The target is a bacterial Gfo/Idh/MocA family oxidoreductase.

Target sequence: MKNVINWGIIGCGEVCEVKSGPAFQLAEGSQLHAVMRRNSEKAKDFAKRHQVSTYYSDAEKLITDPEIDAVYIATPPSTHAYYAIEAIKAGKPVYVEKPMAMNYEECQTMISASEKYEIPIFVAYYRRFFPYF

Starting antibody Fv, numbered sequentially along each chain: VH: DVQLQESGPSLVKPSQTLSLTCSVTGDLDLVYNLSWIRKFPGNRLEYMGYVNLKGGALYNPSLKSRISITRDTSKNQYYLDLNSVTTEDTATYYCANRPGRYWGQGTLVTVSA VL: DIVLTQSPATLSVTPGNSVSLSCRASQSVNGMLHWYQQKSHESPRLLIKFASKLQSGIPSRFSGSGSGTDFTLSINSVETEDFGMYFCQQRLIQLRTFGGGTKLEIK

Computed backbone of the complex, before any changes:
Amino acid sequence: MKNVINWGIIGCGEVCEVKSGPAFQLAEGSQLHAVMRRNSEKAKDFAKRHQVSTYYSDAEKLITDPEIDAVYIATPPSTHAYYAIEAIKAGKPVYVEKPMAMNYEECQTMISASEKYEIPIFVAYYRRFFPYF
Amino acid sequence: DVQLQESGPSLVKPSQTLSLTCSVTGDLDLVYNLSWIRKFPGNRLEYMGYVNLKGGALYNPSLKSRISITRDTSKNQYYLDLNSVTTEDTATYYCANRPGRYWGQGTLVTVSA
Amino acid sequence: DIVLTQSPATLSVTPGNSVSLSCRASQSVNGMLHWYQQKSHESPRLLIKFASKLQSGIPSRFSGSGSGTDFTLSINSVETEDFGMYFCQQRLIQLRTFGGGTKLEIK
């Protein structure tokens, strides 16, 4: 029976391989279940080298994976609002790398979705990921 | 607002399959993922599982070999199938949205010979 | 499984008095805990989200507190409409679980 939080990461190229990905594997009570990168070969390679169970080249597949408990968004800021709202609709807490979004309007849209669907959204402040809880 | 309503048989014989439908009307965006929950005599609640918008499902391990939760997006309906029922499956069955704000009225299903 | 243990199983109270209901988790749920009320012949009603956030439309006499493994639902000045079952539910992992419930009844 699973007693740890299964994370999925959307995005983050080389930085994810060195910082964000390993941090999830080392955090108590968490594990990295899946990664997504648009480049399928790079996603596959990351998963093999870091012993991540699943990889995707399509963010929607990661977001709808029923085994994933929470989603971390490490793509360029222009995509943060889109991915965060889709994860929220899928019922998954969302952690977004800074900056939260491109502008104030996008941030308000993300907060409104969080309130409407009753799913929390967090902005990651550190260079290394540490769960806010 | 969104409305959820369970429908199906109120009596099922042991060893048969219990099949229920949850019909959804209103603001469909509020039901992105749908859960089935049951309440046993004695007021114990059991989360049975859920299905997401792509048909992927996660089931309670105690039911995993017997349960199927599916959806038909064209009809805005969600289905629960529970195989090989016994009298211990007698319960009130609910559908609910994943956040847990909206619930159907519940339907009592009795498993009896 | 994340097991939620609620106590007491039954709580008798005179209307007007205040009560507290306990929910203890077998592991930390990081504040991802909801409270539900269920009256006879009704569906569960969401009261408290994320340990302490009052759901819209719920009277302010209800409040929630706690973090980690120990959570409390408080009802200040219980009213006759408050009698019924109360359940906690964790939502830390996608396969949710419920506590065994506390029955609140008139003394």

Every structure and every effect on binding here is a computed prediction, not a measurement.

The first candidate is heavy N33Q + R101K with light N30V + F50V. Heavy Asn33 hydrogen-bonds to the backbone of target Ala90, and heavy Arg101 forms a salt bridge with target Glu118. Light Asn30 rests on target Phe133, and light Phe50 on target Glu118 and Pro120. Claim: this binds better than the start. Agree or disagree?

Result: Disagree; it is predicted to bind worse, and the start remains the working design. No reliable pose emerges, so we cannot say which replacement hurts.

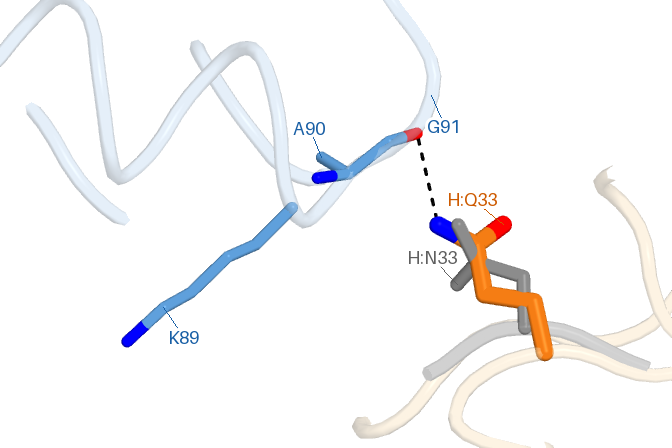
Heavy N33Q, old side chain gray and new orange, beside target Lys89, Ala90 and Gly91 in blue. Here and below, any dashes link polar atoms that lie close in one sampled model; the description keeps to bonds found in a majority of the models.

Heavy Lys54 lies against target Glu60 and Thr64, forming a salt bridge with the glutamate. Is heavy K54S a gain-of-affinity replacement?

Result: No, predicted affinity falls, and lysine stays. The pose is uncertain, but a short, neutral serine probably cannot replace lysine's reach or charge.

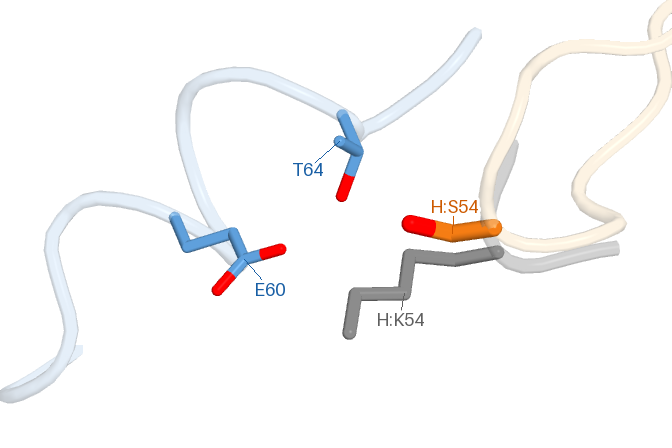
Heavy K54S with target Glu60 and Thr64.

Heavy Pro99, in CDR-H3, only grazes target Tyr117 and Glu118. Is heavy P99S harmful or helpful to the complex?

Result: Helpful, by prediction, and it enters the working design. Serine packs against target Glu118 and hydrogen-bonds to it, while light Met32 gains contact with target Pro93. The likely reason is that serine offers the carboxylate a hydrogen-bond donor, which proline lacks.

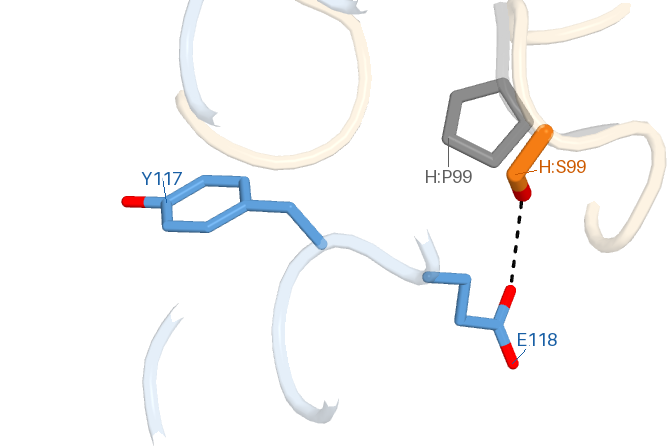
Heavy P99S with target Tyr117 and Glu118.

Consider heavy G56P + L58F + S99P with light L92P. Heavy Gly56 and Leu58 skim target Pro66, heavy Ser99 bonds to target Glu118, and light Leu92 leans on target Ile5. Claim: this beats the working design. Agree or disagree?

Result: Disagree; predicted binding is far worse, with no dependable pose. Losing the serine's bond plausibly contributes, and the prolines may distort their loops, but these effects are not separated.

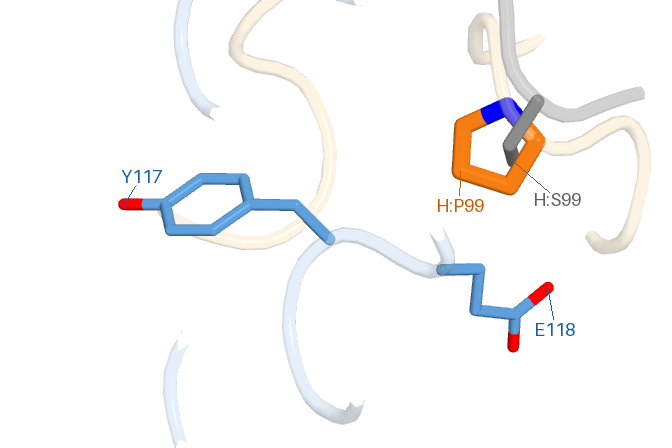
Heavy S99P with target Tyr117 and Glu118.

Now take heavy D29Y + Y50L with light F50Y + L92F. Heavy Asp29 touches target Tyr117, and heavy Tyr50 rests on target Pro66 and bonds to its backbone. Light Phe50 and Leu92 meet target Pro120 and Ile5, respectively. Does this candidate gain affinity?

Result: No, computed affinity drops sharply, and the antibody cannot be placed with confidence. Leucine cannot supply the side-chain hydrogen bond of heavy Tyr50, which is one possible cause among several.

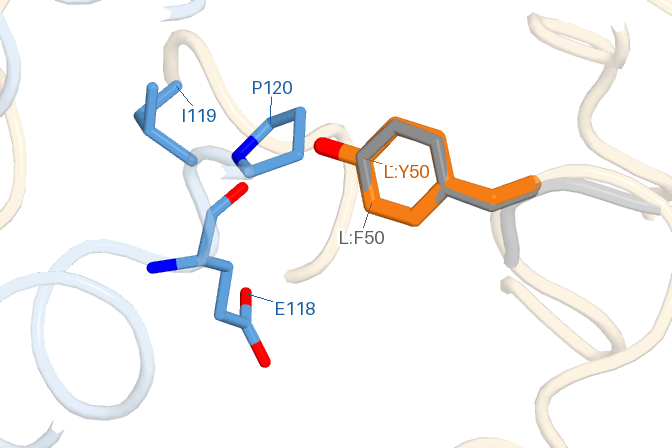
Light F50Y, laid onto the earlier design's pose, with target Glu118, Ile119 and Pro120.

Heavy Arg98 makes no lasting contact with the target. Is heavy R98M harmful or helpful?

Result: Helpful in the model, and it is carried forward. Methionine merely brushes target Gly91, but heavy Tyr32 now reaches target Tyr117, and light Gln94 bonds to the backbone of target Gly91. The benefit may be indirect, with a neutral side chain letting nearby loops settle.

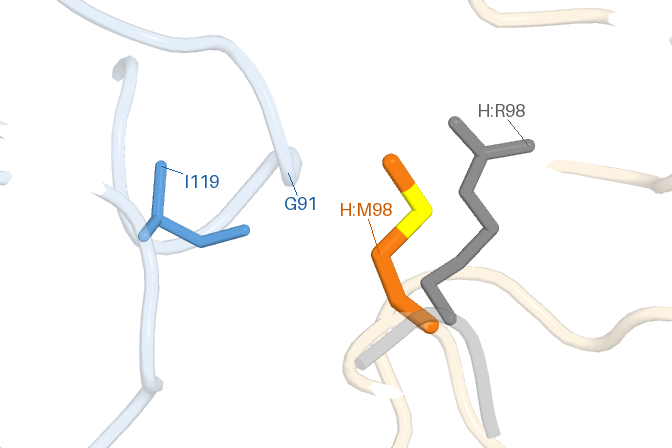
Heavy R98M with target Gly91 and Ile119.

Next comes heavy L53E + A57M + R101N with light F50L. Heavy Leu53 covers target Ala90, while heavy Ala57 and Arg101 lightly touch target Pro66 and Glu118, respectively. Light Phe50 spans target Pro120 and Phe133. Claim: this is a better binder. Agree or disagree?

Result: Disagree; it is expected to bind far worse. Heavy Glu53 and Asn101 hold no steady contact, heavy Met57 adds none, and light Leu50 keeps only target Pro120. Hydrogen bonds appear at target Tyr117, but those from heavy Tyr50 to target Pro66 and heavy Ser99 to target Glu118 vanish. Together the losses probably outweigh the gains.

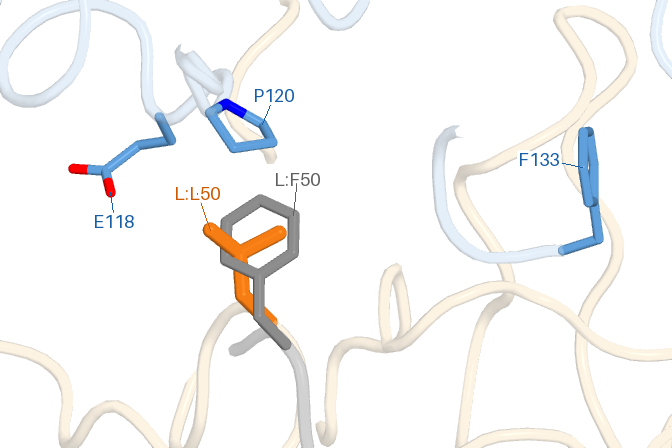
Light F50L with target Glu118, Pro120 and Phe133.

Another candidate combines heavy Y32N + K54L with light F50R + L92Q. Heavy Tyr32 lies on target Lys89 and Tyr117, and heavy Lys54 pairs with target Glu60. Light Phe50 and Leu92 together cover target Pro120, Phe133 and Ile5. Does affinity rise?

Result: No, predicted affinity is much lower. The pose shifts, and none of the new residues steadily engages the target. Removing a salt bridge while putting polar groups over hydrophobic patches likely undermines the original fit.

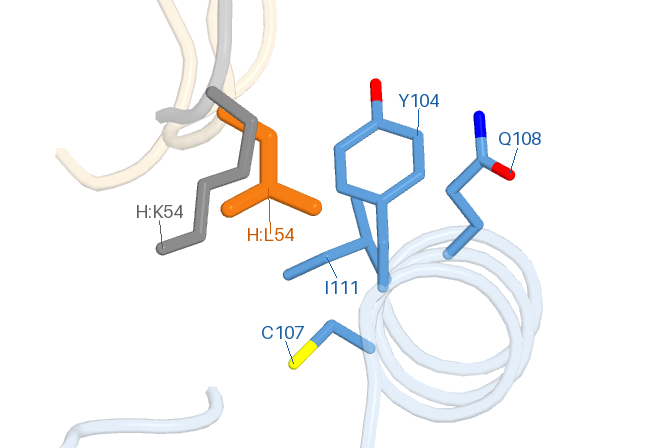
Heavy K54L, with the old binder laid onto the new pose, and target Tyr104, Cys107, Gln108 and Ile111.

Try heavy Y32E + M98R + S99N with light N30G. Heavy Tyr32 contacts target Lys89 and Tyr117, heavy Met98 grazes target Gly91, heavy Ser99 bonds to target Glu118, and light Asn30 brushes target Ile5. Harmful or helpful?

Result: Harmful, as modelled. Heavy Arg98 packs against target Gly91 and Ile119 and bonds to the backbone of target Tyr117, while heavy Asn99 retains the bond to target Glu118. However, heavy Glu32 loses target Lys89, and light Gln27 loses its bond to target Asn3. Those losses may matter more than the arginine's new contacts.

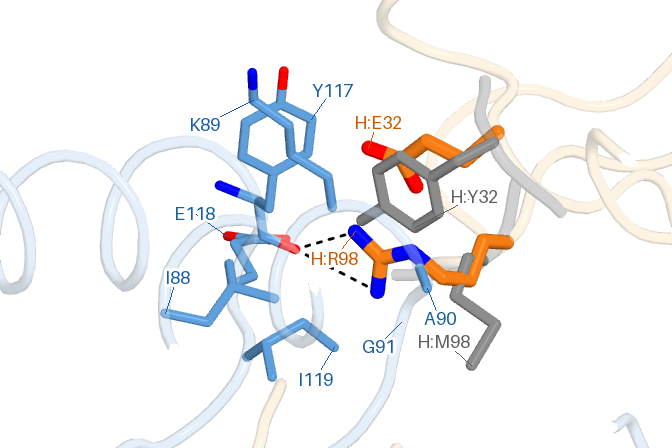
Heavy M98R + Y32E with target Lys89, Gly91, Tyr117 and Ile119.

Heavy Asn33 hydrogen-bonds to the backbone of target Ala90. Claim: heavy N33D improves binding. Agree or disagree?

Result: Disagree; predicted binding is far worse. Aspartate loses the bond and hardly meets that alanine. The two side chains are similar in size, so the likely issue is chemistry: an amide can donate to a backbone carbonyl, whereas a carboxylate cannot.

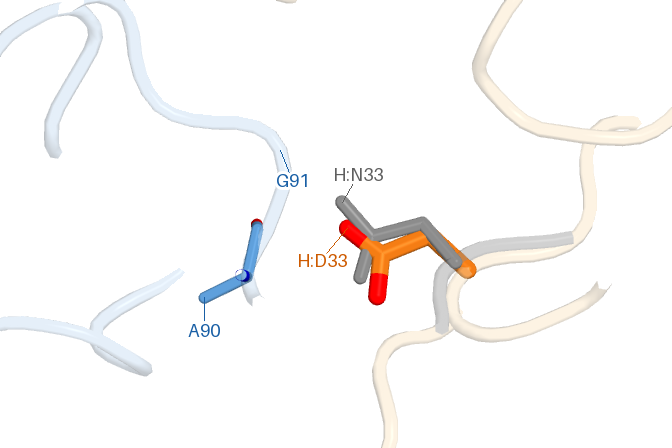
Heavy N33D with target Ala90 and Gly91.

Consider heavy Y32E + L53Y + M98R with light N30G. Heavy Tyr32 sits against target Lys89 and Tyr117, and heavy Leu53 against target Ala90. Heavy Met98 and light Asn30 skim target Gly91 and Ile5, respectively. Is there a gain in affinity?

Result: No, computed affinity declines. Heavy Tyr53 adds contact with target Thr64, and heavy Arg98 again engages target Gly91, Tyr117 and Ile119. But heavy Glu32 leaves target Lys89, and heavy Ser99 releases target Glu118, which may explain the decline.

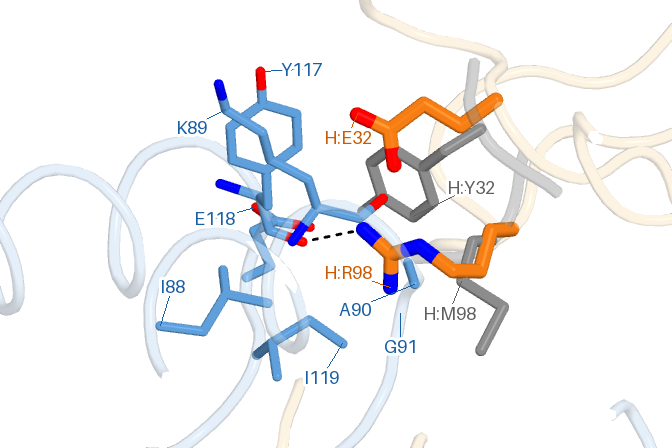
Heavy M98R + Y32E with target Lys89, Gly91, Tyr117, Glu118 and Ile119.

Heavy Leu58 makes only glancing contact with target Pro66 and Glu67. Is heavy L58N harmful or helpful?

Result: Very harmful, by prediction, so leucine stays. Asparagine gains a bond to the backbone of target Pro66, while light Gln94 loses its bond to target Gly91. That trade alone does not explain so large a drop.

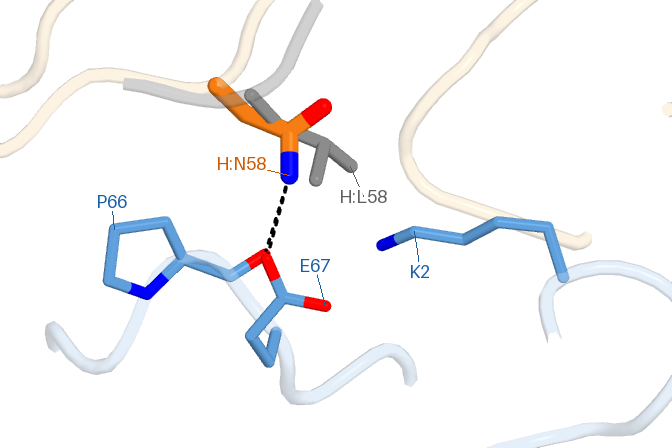
Heavy L58N with target Lys2, Pro66 and Glu67.

Take heavy D29F + R101N with light I93H + Q94A. Heavy Asp29 grazes target Lys116 and Tyr117, and heavy Arg101 grazes target Glu118. Light Ile93 rests on target Ile5 and Asp69, and light Gln94 bonds to target Asp69 and Gly91. Claim: this outperforms the working design. Agree or disagree?

Result: Disagree; modelled binding is far worse, and the pose is unresolved. Losing the amide of light Gln94 is a plausible cause, though it is not tested alone.

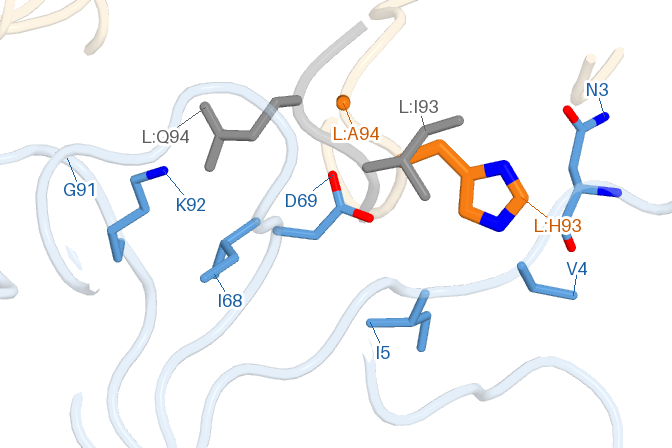
Light Q94A + I93H, laid onto the earlier design's pose, with target Ile5, Asp69 and Gly91.

Now consider heavy D29E + Y32K + L53Y with light L92I. Heavy Asp29 brushes target Lys116 and Tyr117, heavy Tyr32 meets target Lys89 and Tyr117, heavy Leu53 covers target Ala90, and light Leu92 touches target Ile5. Does this candidate gain affinity?

Result: Yes, predicted affinity improves, and all four replacements are kept. Heavy Glu29 hydrogen-bonds to target Tyr117, and heavy Tyr53 spans target Thr64 and Ala90. Heavy Lys32 only grazes target Lys89, while light Ile92 keeps target Ile5. Heavy Asn33 moves its bond to the backbone of target Lys89 and packs against target Ala90. The longer reach of glutamate and tyrosine may help, but no replacement earns the credit alone, and heavy L53Y also appears in a losing candidate.

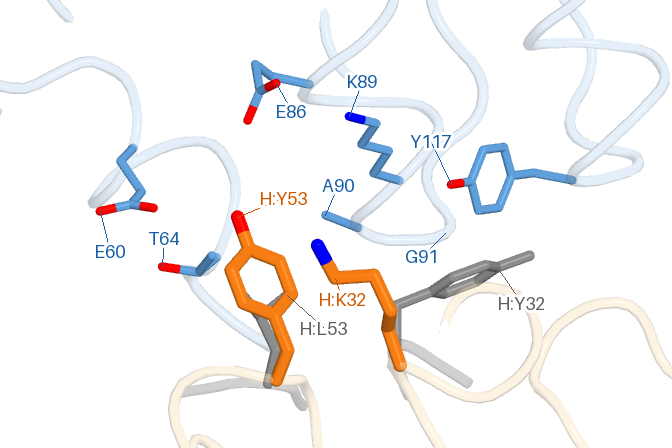
Heavy L53Y + Y32K with target Thr64, Lys89, Ala90 and Tyr117.

The best design overall carries heavy D29E + Y32K + L53Y + R98M + P99S with light L92I. It is predicted to bind far better than the start, with a confidently modelled interface.

Final sequence: VH: DVQLQESGPSLVKPSQTLSLTCSVTGDLELVKNLSWIRKFPGNRLEYMGYVNYKGGALYNPSLKSRISITRDTSKNQYYLDLNSVTTEDTATYYCANMSGRYWGQGTLVTVSA VL: DIVLTQSPATLSVTPGNSVSLSCRASQSVNGMLHWYQQKSHESPRLLIKFASKLQSGIPSRFSGSGSGTDFTLSINSVETEDFGMYFCQQRIIQLRTFGGGTKLEIK

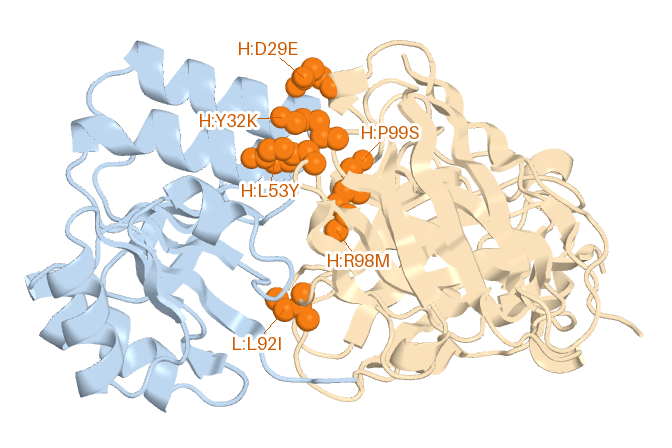
The whole final complex, target pale blue and binder pale orange, with side chains that differ from the start as orange spheres.

What, then, does this target want? The single replacements give the clearest evidence. The predictions favor an amide at heavy 33 for the target backbone around Lys89 and Ala90, a long positive side chain at heavy 54 for target Glu60, and a small hydrogen-bond donor at heavy 99 for target Glu118. They also prefer methionine to arginine at heavy 98, and leucine to asparagine at heavy 58.

More tentatively, the grouped replacements favor heavy Glu29 at target Tyr117, heavy Tyr50 at target Pro66, heavy Tyr53 across target Thr64 and Ala90, and heavy Arg101 at target Glu118. They support hydrophobic light Phe50, Ile92 and Ile93 over target Pro120 and Ile5, with light Gln94 at target Asp69.

The predictions argue against aspartate at heavy 33, serine at heavy 54 and, less certainly, extra loop prolines or polar groups over the hydrophobic patches. A new contact is not enough by itself, since several candidates gain one, lose another elsewhere, and are predicted to bind worse.